Interviewer: What is the target, and where does the binder sit?

Designer: It is an Erysipelotrichales protein containing the C-terminal domain of sporulation initiation factor Spo0A, and the sequence may cover just one domain. The site is a largely hydrophobic helical surface bordered by loops. All structures and binding effects here come from computation, not measurement.

Interviewer: The target sequence is: MYYSCRRNNFMNENANINEDISALLDTLEIPHHTGYSYLHTALLIAHDQPRLLAACMENFYAAIAEQYKTSIYHVEEELKHTLTAMFLAGNFKKQQLILHTLHYKQPSLRDFVKMSLNYIQIKSRE

The starting minibinder, 90 residues long, is: SLLAQIDAYTDAGIVLARLRGDPEDYAIAELRLRLMKAYLYEQRRATGDDARVERLAKSLFREIVRINLGFDRSPDEVARLAGADGRALA

In silico complex, binder last:
């Protein structure tokens, strides 16, 4: 049995997507701590398995928790903290450009993932 | 105390935001400083981890002031300068 590079159309995008995700997170000035790793993984999971993001968010957190061998609670809390820190401290003009955020409203994880992947896809066509 | 420190940072940042002449940028920065204060108070109430909340407060405050107000100074230095009647910040 063999794997085709075109089985899900995502295999080629996965080869480039890791660098694109890192560049986006760095543009948003997210520090390279545990939350950065969880966000990077969240974007990869949503890129490959968008159904997890559209369903119950606990299943999405569970996928990240399994990969990092930690609890769903820890993943959820670390992601919340990291997104709050990004929103409060980060460059609001870059956040508006990439995430389409309002000045007073922090994006949810679901919105962050949707807008980030959309930005990466638009930028990859340039 | 930790809460007094958070209040001092927030108040200093708001003084800085109001002294700068770019209304759109300082209005956004002032809003984010008030949201930072509310967030840090909630984090202390929820976790009881004063050491972590202090590190978070210093990190958030420094980055808000640097990125949105153009001052790249330590949090304690910014608070001191704001307390000197804002002359060094004008």
């Amino acid at each position: 049995m063999y794997y085709s590079c075109r089985r899900n159309n995502f295999m080629n995008e996965n080869a480039n997507i890791n660098e694109d995700i890192s560049a986006l997170l760095d543009t948003l000035e997210i520090p390279h701590h545990t939350g950065y790793s969880y966000l990077h993984t969240a974007l990869l999971i949503a890129h490959d398995q968008p159904r997890l993001l559209a369903a119950c968010m606990e299943n999405f957190y569970a996928a990240i928790a399994e990969q990092y061998k930690t609890s769903i609670y820890h993943v959820e809390e670390e992601l919340k903290h990291t997104l709050t820190a990004m929103f409060l401290a980060g460059n609001f003009k870059k956040q508006q450009l990439i995430l389409h955020t309002l000045h007073y409203k922090q994006p949810s994880l679901r919105d962050f993932v949707k807008m980030s992947l959309n930005y990466i896809q638009i930028k990859s066509r340039e | 105390s930790l809460l007094a420190q958070i209040d001092a940072y927030t108040d200093a940042g708001i003084v800085l935001a109001r002294l700068r002449g770019d209304p759109e940028d300082y209005a956004i920065a002032e809003l984010r400083l008030r949201l930072m204060k509310a967030y840090l108070y909630e984090q202390r109430r929820a976790t009881g981890d004063d050491a972590r909340v202090e590190r978070l407060a210093k990190s958030l405050f420094r980055e808000i002031v640097r990125i949105n107000l153009g001052f790249d100074r330590s949090p304690d230095e910014v608070a001191r300068l704001a307390g000197a009647d804002g002359r060094a910040l004008a």

How do they meet?

Designer: Binder helix 2 lies against target residues including F87, L88, F92 and H103. Helix 3 reaches target A85, the stretch from L88 to F92, and the loop residue E29. Each swap is made in the binder and judged against the incumbent, the best design so far.

Interviewer: The first trial is L35V, in helix 2, where leucine rests against target F87. What happens?

Designer: It ranks far lower, and the binder can no longer be placed reliably. Valine is shorter and branches beside the backbone, so it probably reaches F87 poorly and suits the helix less well.

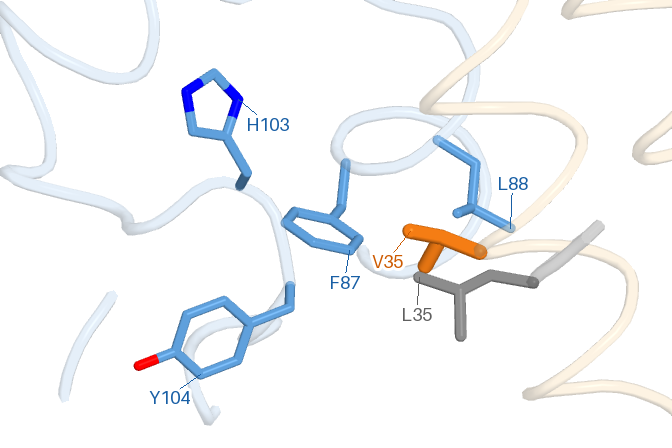
L35V near target F87, L88, H103 and Y104, with the old side chain gray, the new one orange and target residues blue. In every panel, a dashed line is a polar contact in that particular model; the discussion ignores those that don't recur across predictions.

Interviewer: What about E63R, in helix 3? The glutamate only grazes target A89.

Designer: The calculation strongly favors it, and it becomes the incumbent. Arginine settles against A89, although binder R32 loses a hydrogen bond to the backbone of target G90. The longer side chain may cover more surface, and positive charge may suit the neighborhood of target E29.

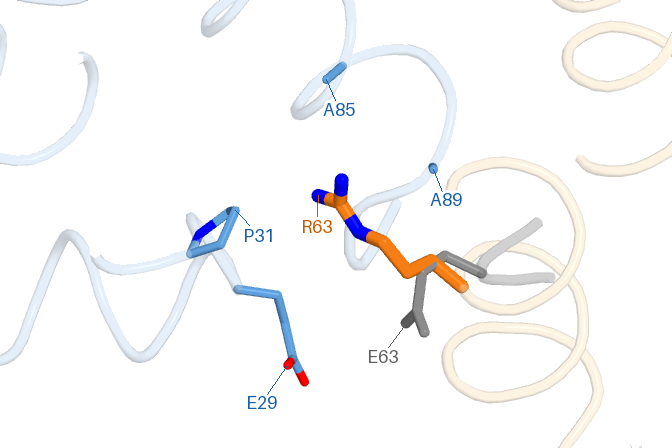
E63R with target E29, P31, A85 and A89.

Interviewer: In helix 2, Q43 brushes target H81. How does Q43D fare?

Designer: It ranks lower, so glutamine stays. Aspartate makes no lasting contact with the target. So small a contact change explains little, though aspartate's poor fit in helices may contribute.

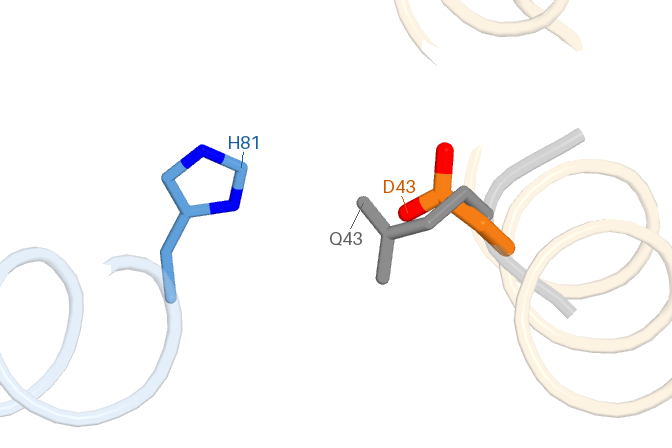
Q43D beside target H81.

Interviewer: N68, in helix 3, hydrogen-bonds to the target backbone at G90 and F92 and leans on F92. What does N68F do?

Designer: It is predicted to be highly deleterious and is dropped. No dependable bound arrangement emerges. A phenyl ring cannot replace the amide's hydrogen bonds, and it may be too bulky so near the target backbone.

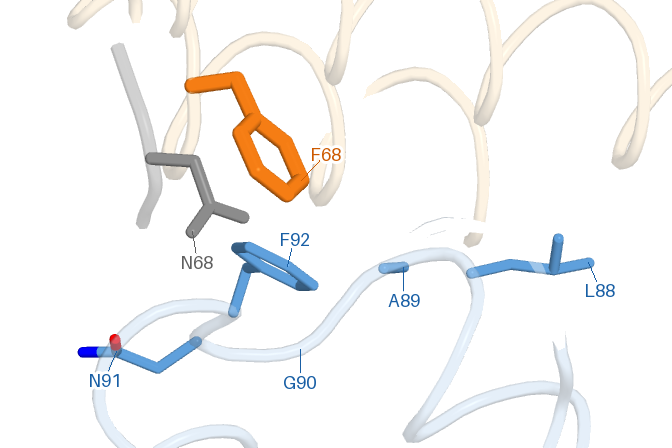
N68F with target L88, A89, G90, N91 and F92.

Interviewer: And Y39I? This helix 2 tyrosine covers target T84 and L88 and hydrogen-bonds to H81.

Designer: That ranks much lower, so tyrosine remains. Isoleucine still touches T84 and L88, and binder R32 gains contact with L88, but the H81 bond is gone. That loss need not be the cause, since a side chain branched next to the backbone may simply sit badly here.

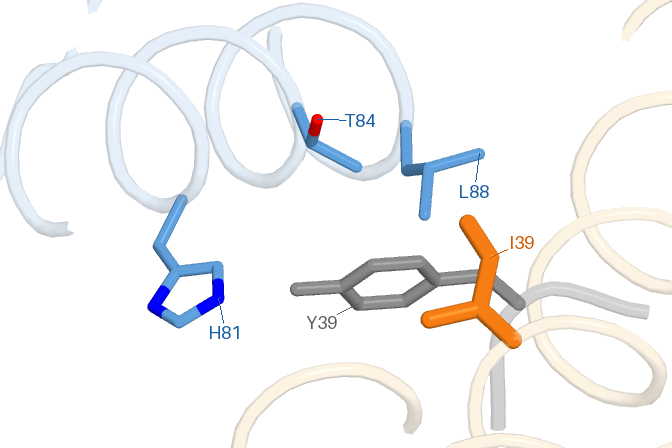
Y39I with target H81, T84 and L88.

Interviewer: I67, in helix 3, lies against target E29, G90 and N91. What comes of I67N?

Designer: It is predicted to be neutral, and the incumbent stands. Asparagine keeps the E29 and N91 contacts and hydrogen-bonds to the backbone of target A89, while its own backbone bonds to N91. The new bonds may only repay the cost of taking an amide out of water.

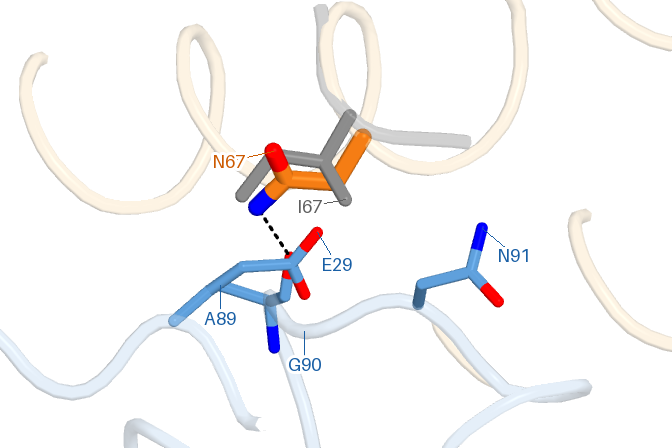
I67N with target E29, A89, G90 and N91.

Interviewer: In the same helix, L60 touches target A85. How about L60R?

Designer: The ranking hardly moves, so leucine is kept. The new arginine contacts target A89 instead, while binder R63 loses its contact there, suggesting an even trade.

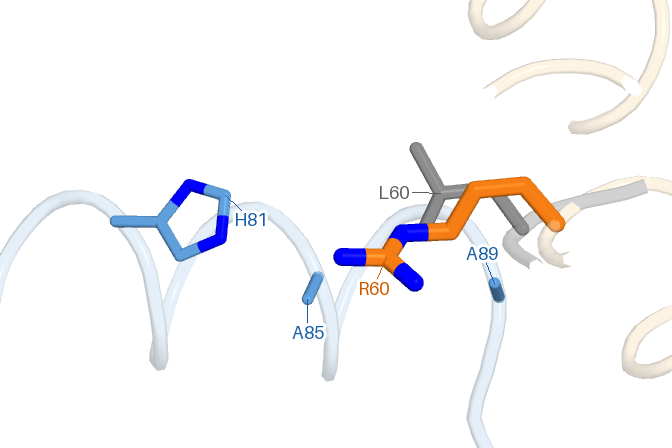
L60R with target H81, A85 and A89.

Interviewer: I64, also in helix 3, sits against target L88 and A89. What does I64F bring?

Designer: It ranks higher and joins E63R in the incumbent. Phenylalanine contacts target A89 and F92. Elsewhere, binder D22 gains a salt bridge to target K93, and binder M36 meets A89. The ring probably fills the space beside F92 better and may adjust how the binder is seated.

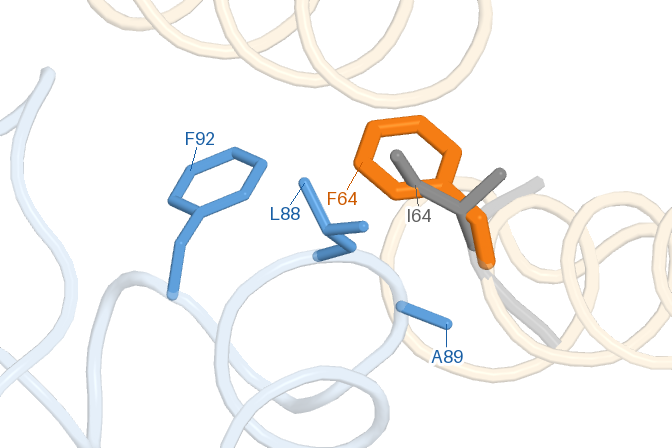
I64F with target L88, A89 and F92.

Interviewer: In this incumbent, binder Y39 touches target T84 and L88 without the H81 bond. What about Y39Q?

Designer: It ranks about level and is not adopted. Glutamine holds the same contacts, and binder D25 gains packing against target K93. The ring appears dispensable here. Unlike isoleucine, glutamine and tyrosine both extend from the helix before branching, which may explain the contrast, although the incumbent differs between the trials.

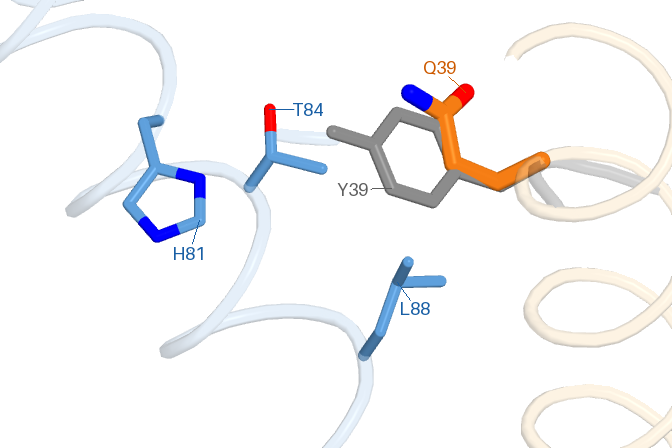
Y39Q with target H81, T84 and L88.

Interviewer: How does F64V go, replacing the ring that meets target A89 and F92?

Designer: The calculation strongly disfavors it, and phenylalanine stays. Valine retains only A89, and binder A29 also loses its hold on F92. With isoleucine also ranking below phenylalanine, reach toward F92 seems to matter.

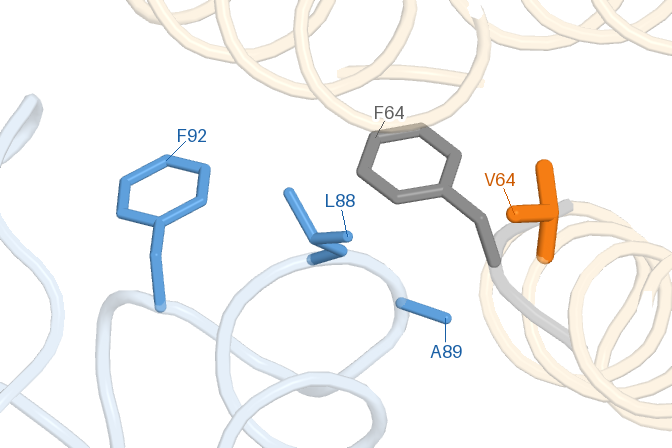
F64V with target L88, A89 and F92.

Interviewer: M36, in helix 2, spans target L88 and A89. What follows from M36L?

Designer: The swap is predicted to be neutral, leaving methionine in place. Leucine touches only L88, so the A89 contact from this position probably adds little.

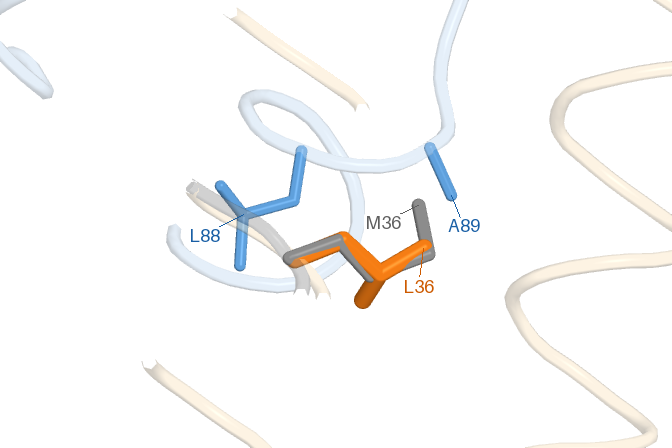
M36L beside target L88 and A89.

Interviewer: And A29S, where the helix 2 alanine nestles against target F92?

Designer: It is neither favored nor disfavored, and alanine is retained. Serine only skims F92, and binder R63 loses contact with target A89. Those losses seem tolerable, so the A89 contact alone may not explain the earlier gain from E63R.

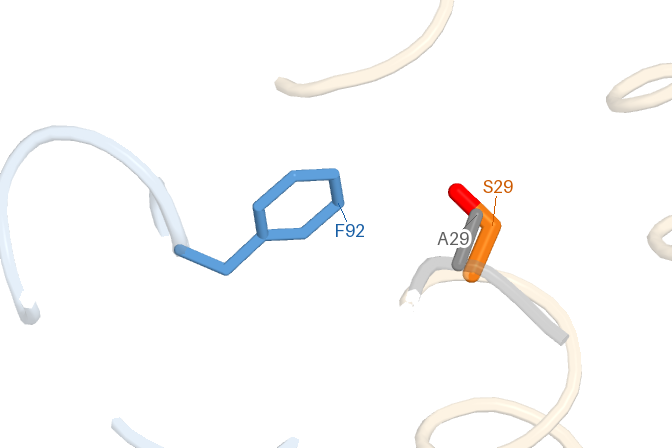
A29S beside target F92.

Interviewer: D25, in helix 2, touches target F92 and forms a salt bridge with K93. What does D25E change?

Designer: It ranks about the same, so the incumbent holds. Glutamate keeps both interactions and also lies along K93. Binder Y39 regains its bond to target H81, while binder D22 loses its salt bridge. Either acid seems able to pair with the lysine.

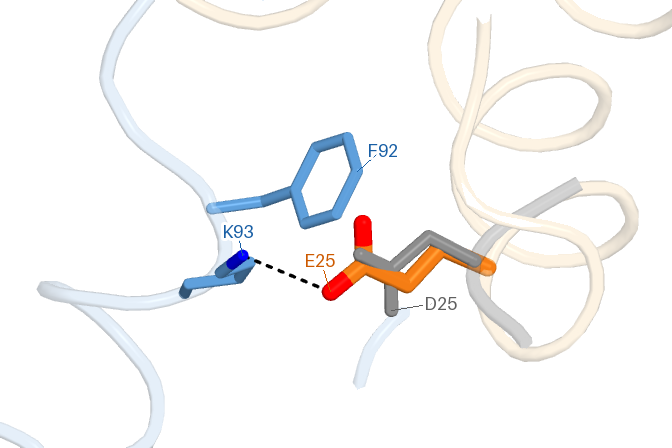
D25E with target F92 and K93.

Interviewer: R32, in helix 2, rests on target F87 and hydrogen-bonds to Q95 and the backbones of F87 and H103. What about R32P?

Designer: It ranks far below the incumbent and is discarded. Proline makes only glancing contact with target L88, F92 and H103. Binder D22 loses its salt bridge, and binder D25 comes away from F92. Lost hydrogen bonds and a distorted helix are both plausible causes, and this trial cannot separate them.

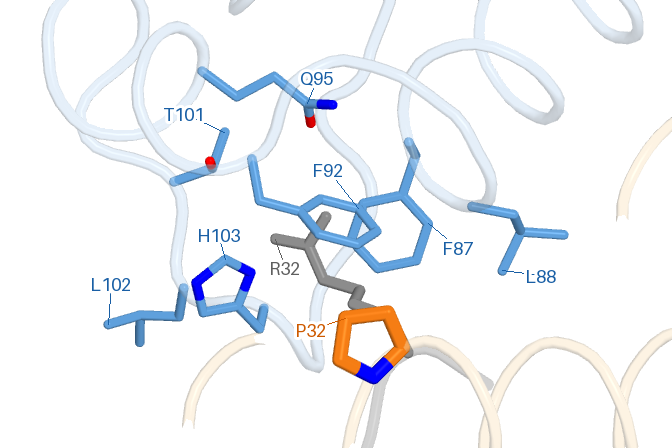
R32P with target residues including F87, L88, F92, Q95 and H103.

Interviewer: How does I67N fare with F64 present? The isoleucine still contacts target E29, G90 and N91.

Designer: Again the prediction is neutral, and isoleucine stays. Asparagine preserves those contacts and makes the same hydrogen bonds as before. Binder R32 gains contact with target F92, binder N68 with target N91, and binder Y39 bonds to target H81, while binder L60 leaves target A89. Added contacts do not necessarily raise the ranking.

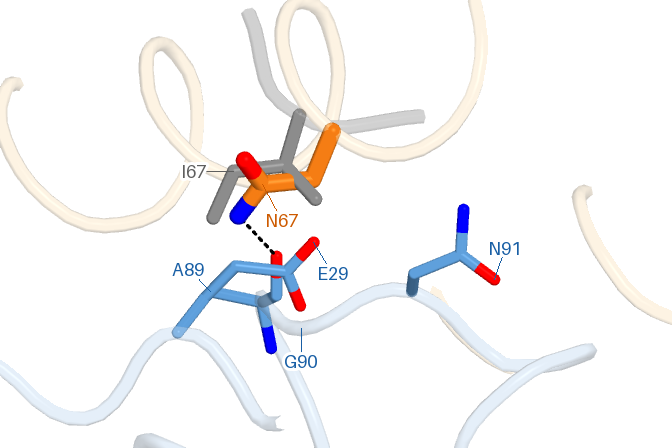
I67N among target E29, A89, G90 and N91.

Interviewer: R66, in helix 3, just reaches target E29. What does R66K do?

Designer: The ranking is essentially unchanged, and arginine is kept. Lysine has no persistent target contact. The position is probably peripheral, and the swap preserves its charge.

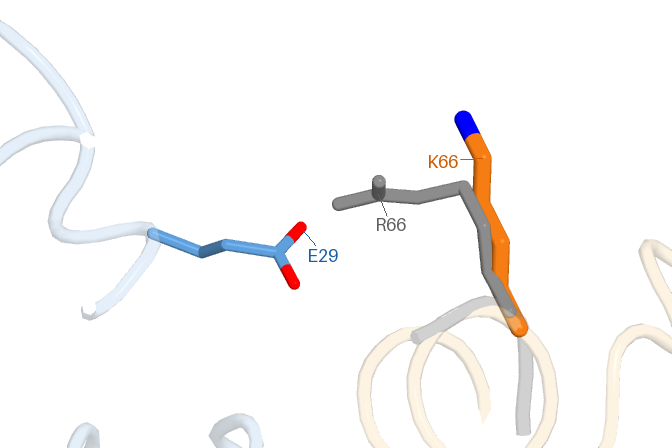
R66K beside target E29.

Interviewer: What about F64P, where phenylalanine lies against target A89 and F92?

Designer: It is predicted to be strongly deleterious and is not kept. The binder has no well-defined placement on the target. Proline removes the ring and a backbone hydrogen-bond donor, probably disturbing both the packing and helix 3.

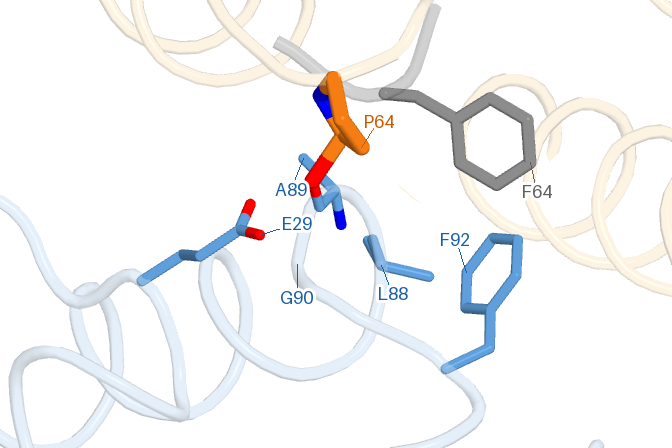
F64P with target E29, L88, A89, G90 and F92.

Interviewer: Which design is best overall?

Designer: The one carrying E63R and I64F. It ranks far higher than the start, and its interface is predicted with confidence. Its sequence is: SLLAQIDAYTDAGIVLARLRGDPEDYAIAELRLRLMKAYLYEQRRATGDDARVERLAKSLFRRFVRINLGFDRSPDEVARLAGADGRALA

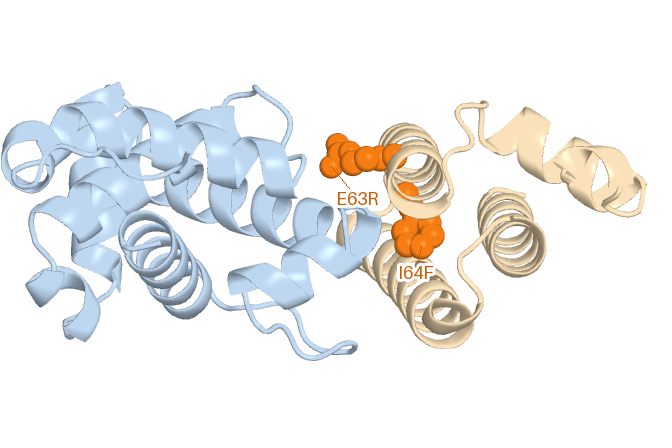
The final complex, with the target pale blue, the binder pale orange and the side chains changed by E63R and I64F as orange spheres.

Interviewer: What does this target want from a binder?

Designer: The predictions favor hydrophobic packing from target F87 to F92, together with hydrogen bonds to the target backbone. On binder helix 2, that means arginine at 32 for its hydrogen bonds, leucine at 35 against target F87 and Y104, and tyrosine or glutamine at 39 over target T84 and L88. On helix 3, they favor arginine over glutamate at 63, an aromatic ring at 64 reaching target F92, and asparagine at 68 for the backbone of target G90 and F92.

There is more latitude elsewhere. Either acid at binder position 25 pairs with target K93, and binder positions 29, 36, 60, 66 and 67 tolerate the swaps tried. The predictions disfavor valine at 35 or 64, isoleucine at 39, aspartate at 43, a bulky ring at 68, and proline at the helical contact positions 32 and 64.